A tryptophan lies among leucine, valine and methionine side chains on a helical face of RNA polymerase subunit sigma-24 from Coriobacteriaceae, with arginines on either flank. That face is the target for a 64-residue minibinder built on two helices. Every structure and binding outcome here is predicted by computation, and none has been measured.

Target sequence: MRESNNELRSEEFMDEAIAAHQGAVYRLALSQTRSTADAQDVMQDVFIKLMRSQVPFRDSDHLRAWLLRVTINQCRDLARQAWHRRVEVVDEPDMGSTVTQDEAVELLMEHPVWRAMDALKESDRSVLHLRYVEELSIPEIAEALSCTQVAVRVRLRRARTRLRQMMVAQCEQQSADVPSFSQQTGVIR

Starting binder: SDLEAMLKEVIAKAEEIVEKVDALGLDLKPPKEQAEDTKKIAKGYLKIVRLLEKEARGEESDDD

Folding the sequences together gives this model.
Amino acid sequence: MRESNNELRSEEFMDEAIAAHQGAVYRLALSQTRSTADAQDVMQDVFIKLMRSQVPFRDSDHLRAWLLRVTINQCRDLARQAWHRRVEVVDEPDMGSTVTQDEAVELLMEHPVWRAMDALKESDRSVLHLRYVEELSIPEIAEALSCTQVAVRVRLRRARTRLRQMMVAQCEQQSADVPSFSQQTGVIR
Amino acid sequence: SDLEAMLKEVIAKAEEIVEKVDALGLDLKPPKEQAEDTKKIAKGYLKIVRLLEKEARGEESDDD
């Protein structure tokens, strides 16, 4: 059909989608990009793609899964673009801001768990974020990541193990004593 | 634990921002919504930290 598929989503559809899912899109983007400005840009790009999308969404869960998948892909594209440009001193937040939300984000980004999460591969960070921040069930994560529920469980266990390893490494840098997090946590031999 | 205390501080700072915006009666949705998002991330991370600390003590949690 020539031009029927060029129609944009209605304003009502977009308003409802943004109201229901903007937070999840933004939080995932912030977790991946480490930048409030980049997370806002990713969120805008994701909803522009939704507006132009012709996917027949079955329900709100299908829409959320699609939005989260597009968010992950957009963050990957942004990371590749930043690496190619090799721009220095670009990821520093504006320290002159008078808006207090920057202080809370700065505290979060300086925390050992944030830095440990940032050291993970994107796929490990994504599955932990979806499970523990967005509180999705295993079936919901499977839909968002387009994989089986068994695969989600395997990825979660792997991601938790790797996060524990990253946190142990940080504790060893701050303490002379041996931390409780051992490298002997799995069947990896 | 120190990690839990640090994340609770992030949560407390975000709650302070939300309360200040609400008390002023301003329609500043972007700052309040950003603080709510930071709070939700920090709460999710606190849940992960508690799980990992339980596992380090040898306590099993049926999370999966």

Each trial applies one or more swaps to the reference, meaning the best binder so far, and only an improvement is carried forward.

What happens with E9->A, at a site on binder helix 1 that has no stable contact with the target? Predicted binding stays about level. Alanine makes no contact either, so the glutamate seems dispensable.

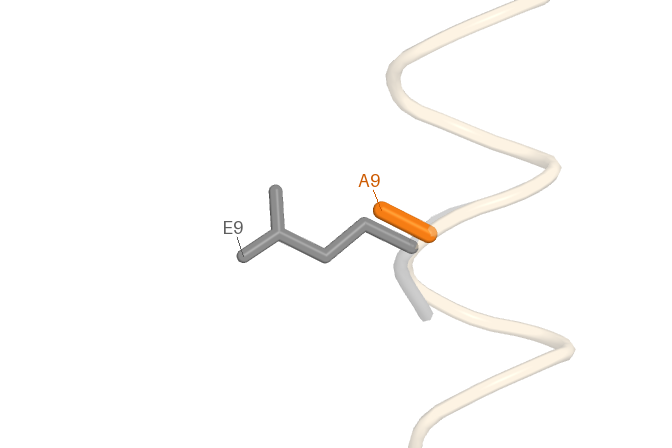
E9->A is shown with the old side chain gray and the new one orange, and no target residue, blue in other close-ups, is near enough to draw. Throughout, dashed lines are the polar contacts of just the one model drawn; only those that persist from model to model count as bonds in the text.

How does T38->Y/Y45->I/A56->W fare on helix 2, where T38 rests on target A104, V105 and L108, Y45 lies against target L108, V113, W114, M117 and V133, and A56 has no steady partner? It is strongly disfavored by the calculation. The model cannot place the binder reliably, leaving no new contacts to read. Tyrosine may crowd position 38 and isoleucine may underfill the hydrophobic patch at 45, but neither is tested alone.

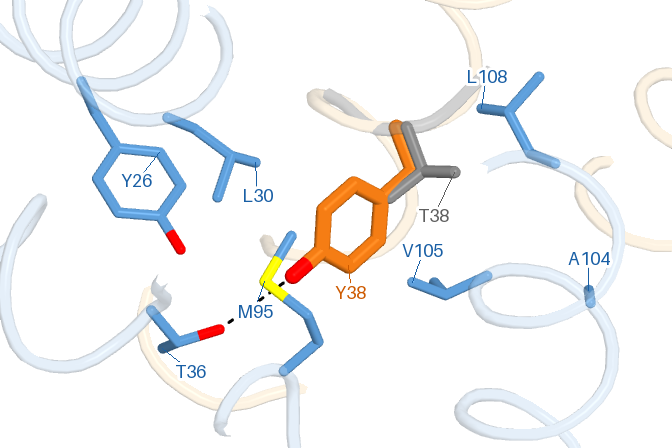
T38->Y is shown with target residues including A104, V105 and L108.

Binder D37 touches target Y26 and forms a salt bridge with target R27, while L52, farther along helix 2, meets target R160, L163 and R164. What does D37->N/L52->I do? It is expected to enhance affinity and becomes the reference. N37 keeps both neighbors and hydrogen-bonds to the arginine, while I52 loses R160. A neutral amide appears sufficient at 37, but the contacts do not explain the gain, especially as binder K40 now lies near the like charge of target R27.

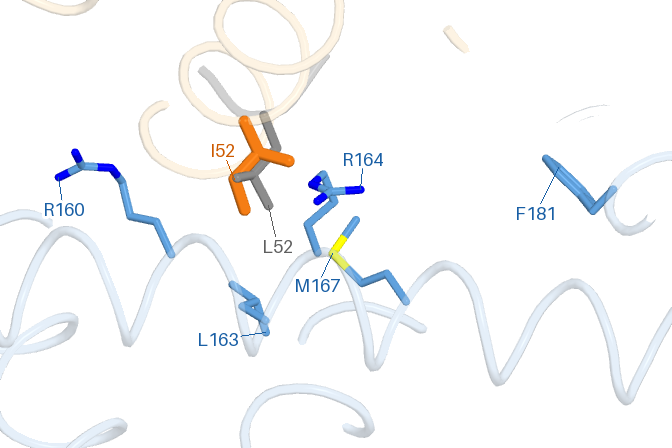
L52->I is shown with target R160, L163, R164, M167 and F181.

What follows from K8->E/L51->I/I52->F, given that K8 has no target partner, L51 touches target Y132 and R160, and I52 touches target L163 and R164? The calculation has no real preference. E8 stays free, I51 keeps only Y132, and F52 adds target R160 and M167. Binder E55 loses its salt bridge to R160, which may offset the ring's wider reach.

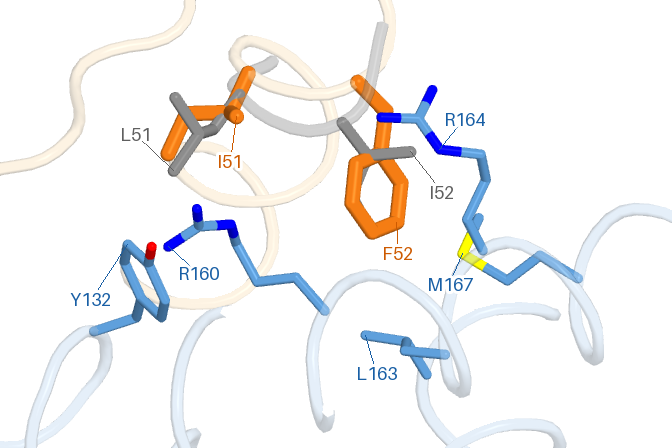
I52->F and L51->I appear beside target Y132, R160, L163, R164 and M167.

Binder I41 lies against target R27 and L108, L51 against Y132 and R160, and the tail residue D63 grazes target R131, Y132 and R160. What comes of shortening all three with I41->V/L51->A/D63->A? Expected affinity is about the same. V41 keeps both partners, A51 still reaches Y132, and A63 lets go. The trimmed atoms seem to contribute little overall.

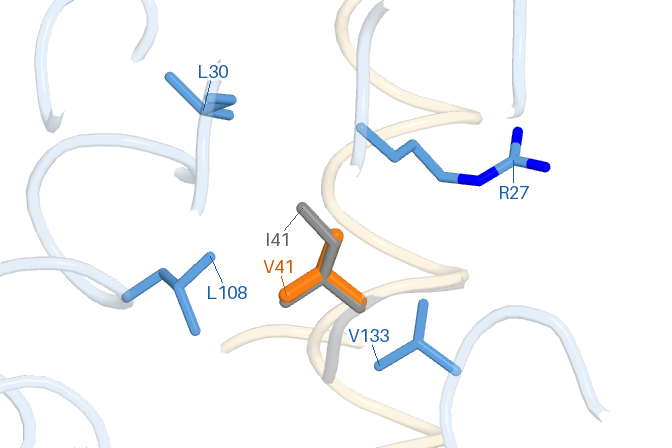
I41->V is shown among target R27, L30, L108 and V133.

How does the model judge A14->F/K47->M/I52->W, when A14 brushes target A104, K47 forms a salt bridge with target E135, and I52 sits on target L163 and R164? It finds this design less likely to bind. F14 only skims target L108, M47 exchanges the salt bridge for contact with target Y132, and W52 adds target M167. The lost charge pair or the bulky rings could be responsible, and this trial cannot separate them.

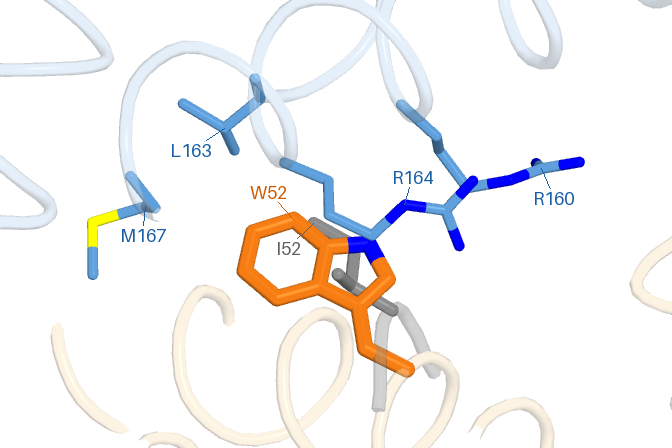
I52->W is shown against target R160, L163, R164 and M167.

In the middle of helix 2, T38 meets target A104, V105 and L108, I41 meets target R27 and L108, and Y45 covers the patch around target W114. What is the effect of T38->I/I41->M/Y45->F? Predicted affinity holds steady. I38 and F45 keep the old partners, and M41 extends to target L30, S31, W114 and V133. The tyrosine hydroxyl therefore looks unnecessary, and touching more residues need not improve a design.

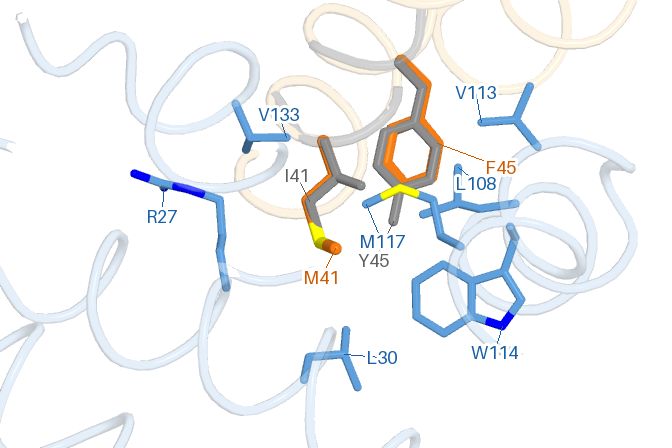
Y45->F and I41->M are shown with target R27, L30, L108, V113, W114, M117 and V133.

What does I52->L do alone, restoring the starting residue where isoleucine touches target L163 and R164? The binder is about as likely to bind, by the model. Leucine keeps both contacts and adds target F181. Since the two isomers look interchangeable here, D37->N is the likelier source of the earlier gain.

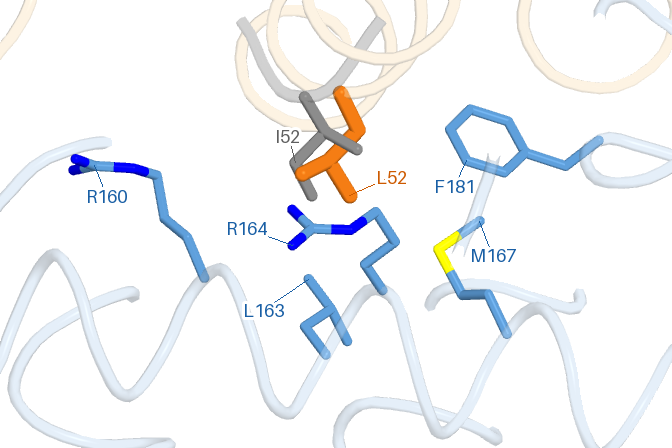
I52->L appears with target R160, L163, R164, M167 and F181.

Binder L28 sits in the loop between the helices, without a lasting target contact. How does L28->N fare? It is favored by the calculation and joins the reference. N28 makes no contact either, though binder I17 gains target D102 and binder K40 loses a salt bridge to target E135. These shifts offer no clear explanation. Asparagine often suits turns, so it may help the loop position the helices.

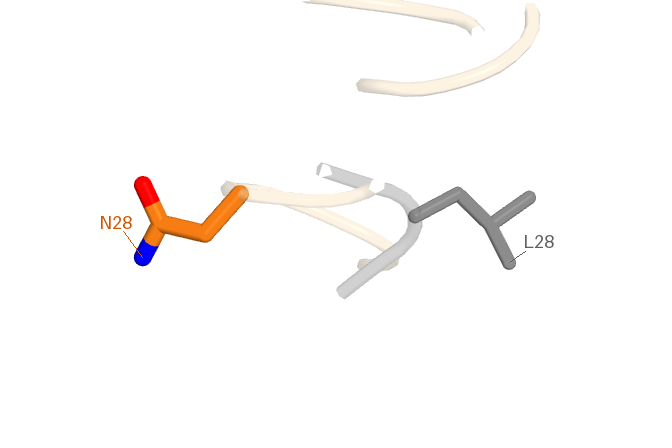
L28->N is shown with the old binder laid onto the new pose and no target residue close enough to draw.

With L51 on target Y132 and I52 on target L163 and R164, what does the exchange L51->I/I52->L bring? It makes no appreciable difference to predicted binding. I51 keeps Y132 and L52 adds target R160, suggesting that either branched shape serves at both positions.

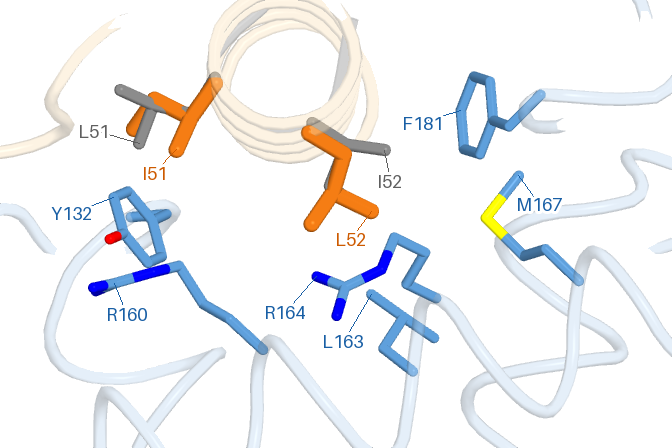
I52->L and L51->I are shown with target residues including Y132, R160, L163 and R164.

What about M6->Q/E36->L/L51->I, where M6 leans on target H111, E36 has no steady partner, and L51 touches target Y132? This design is more likely to bind, by the model, and all three swaps are kept. Q6 only grazes target H111 and P112, L36 makes no contact, and I51 stays on Y132. The contacts leave the gain unexplained. L51->I has appeared in neutral trials, which points tentatively to the other two swaps.

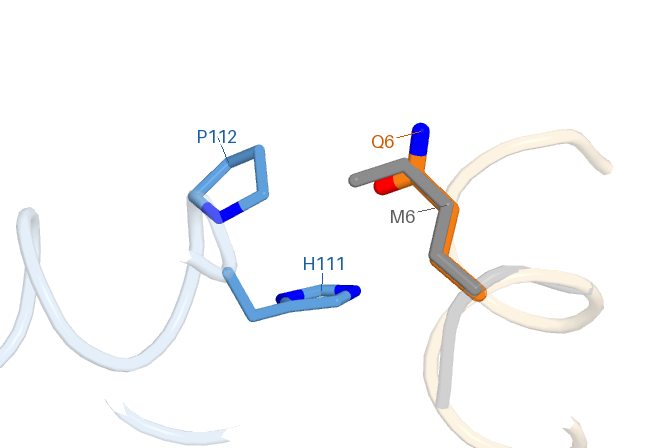
M6->Q is shown beside target H111 and P112.

Binder V18 has no regular target contact, P31 brushes target D102 from the start of helix 2, and I52 meets target L163 and R164. Where does V18->I/P31->K/I52->L lead? The calculation favors it, making it the new reference. I18 remains off the target, K31 still brushes D102, and L52 adds target R160. Binder Q34 also gains a hydrogen bond to target Y26. Replacing proline may adjust that end of the helix, although no swap is isolated and the same bond arose in a neutral trial.

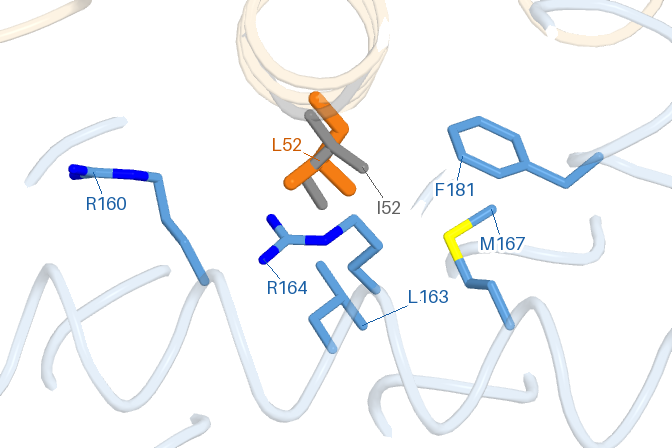
I52->L is drawn among target R160, L163, R164, M167 and F181.

Binder K13 forms a salt bridge with target E103 and lies along A104 and L107. Does K13->R change the picture? Expected affinity hardly moves. R13 touches E103 and A104 but loses the salt bridge and L107, so those two interactions seem not to be decisive here.

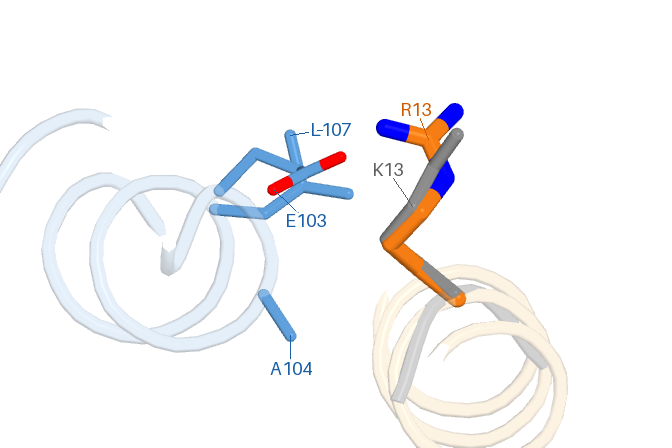
K13->R is shown with target E103, A104 and L107.

How does D62->E turn out, in the binder's tail, where the aspartate has no steady hold on the target? It is neither favored nor disfavored by the calculation. Glutamate carries the same charge a little farther and still finds no stable partner.

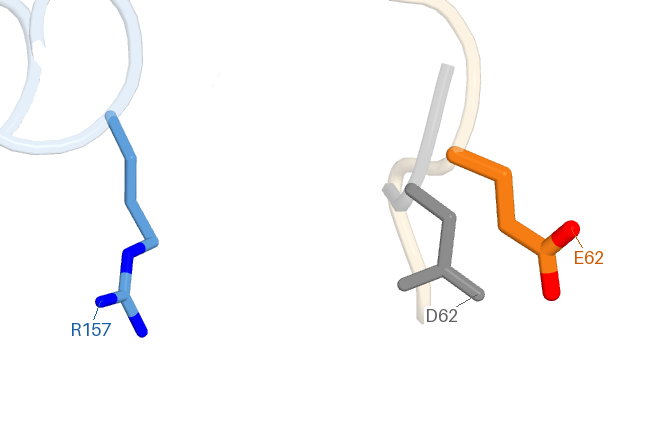
D62->E is shown near target R157.

Three binder alanines make glancing contact: A14 with target A104, A42 with L108, and A56 with V187 and I188. What results from A14->V/A42->W/A56->M? The swaps are expected to reduce affinity. V14 skims target L107, W42 presses on target L108 and H111, and M56 reaches target R164. Meanwhile binder L3 loses its backbone hydrogen bond to H111 and its packing against H111 and P112. The tryptophan may be displacing the start of helix 1, though the other swaps could contribute.

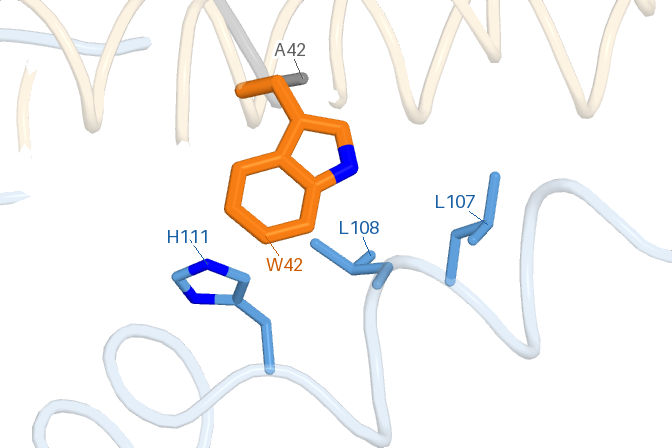
A42->W is shown against target L107, L108 and H111.

What does E53->Y do at a helix 2 position with no persistent target contact? Modelled binding is essentially unchanged. Y53 reaches target F181, but this contact at the edge of the site apparently adds little.

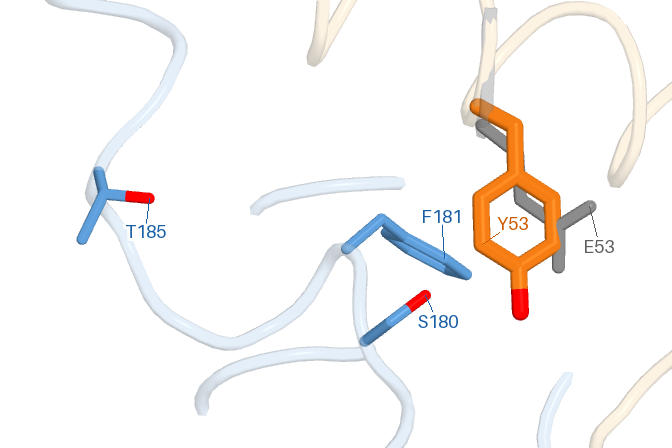
E53->Y appears beside target S180, F181 and T185.

Binder L3 has a backbone hydrogen bond to target H111 and nestles against H111, P112 and M167, L7 also touches H111, and D64 forms a salt bridge with target R160. How does L3->T/L7->K/D64->E fare? It is far less likely to bind, by the model. The binder shifts, T3 and K7 make no steady contact, and binder Q6 and V10 lose their packing on the target. E64 preserves the salt bridge, so the likelier cause is replacing the two leucines, which appear to anchor helix 1.

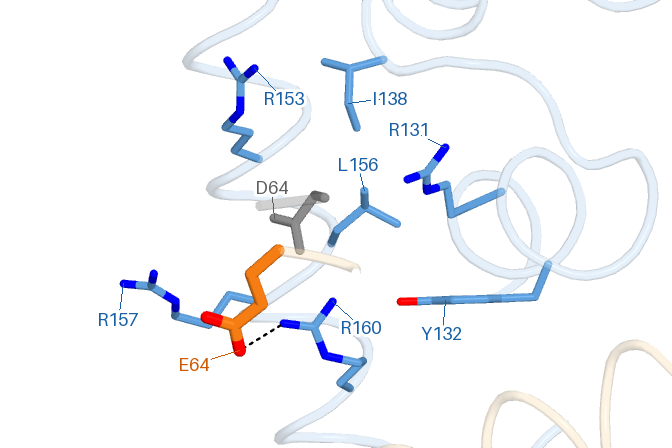
D64->E is shown with target residues including R131, Y132, R157 and R160.

The best design overall is the reference established by V18->I/P31->K/I52->L. It differs from the start by M6->Q/V18->I/L28->N/P31->K/E36->L/D37->N/L51->I, with position 52 back at leucine. The calculation favors it over the start by a wide margin and predicts its interface with confidence.

Final binder: SDLEAQLKEVIAKAEEIIEKVDALGLDNKPKKEQALNTKKIAKGYLKIVRILEKEARGEESDDD

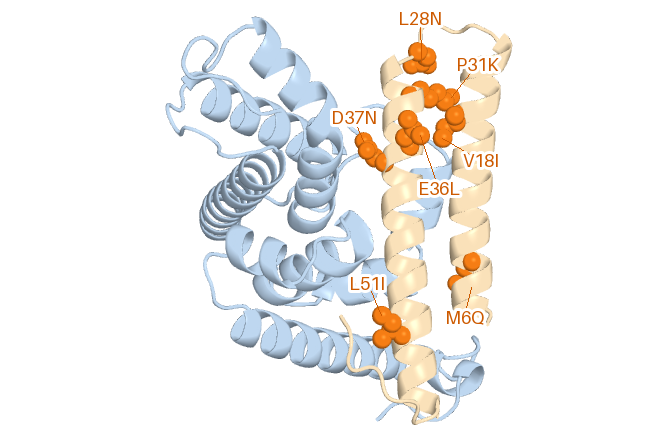
The final complex is shown with the target pale blue, the binder pale orange and the side chains that differ from the start as orange spheres.

Against this target, the predictions favor a hydrophobic face spanning both binder helices. On helix 1, that means leucines at 3 and 7 by target H111, and valine at 10 on target L107 and L108. On helix 2, it means an aromatic ring at 45 over the target's W114 patch, a compact branched residue at 38, and medium-sized nonpolar side chains at 41, 48 and 52. Position 51 appears tolerant, and 52 also accepts phenylalanine.

Around that face, the favored design places amides at 34 and 37 by target Y26 and R27, lysines at 40 and 47 by target E135, and acids at 55 and 64 by target R160. Positions off the interface also deserve attention, as asparagine in the loop at 28 shows. The predictions argue against polar replacements for the helix 1 leucines, enlarging 38 while removing the ring at 45, and combinations that add bulk at 14 with tryptophan at 42 or 52, though each warning rests on several swaps made together.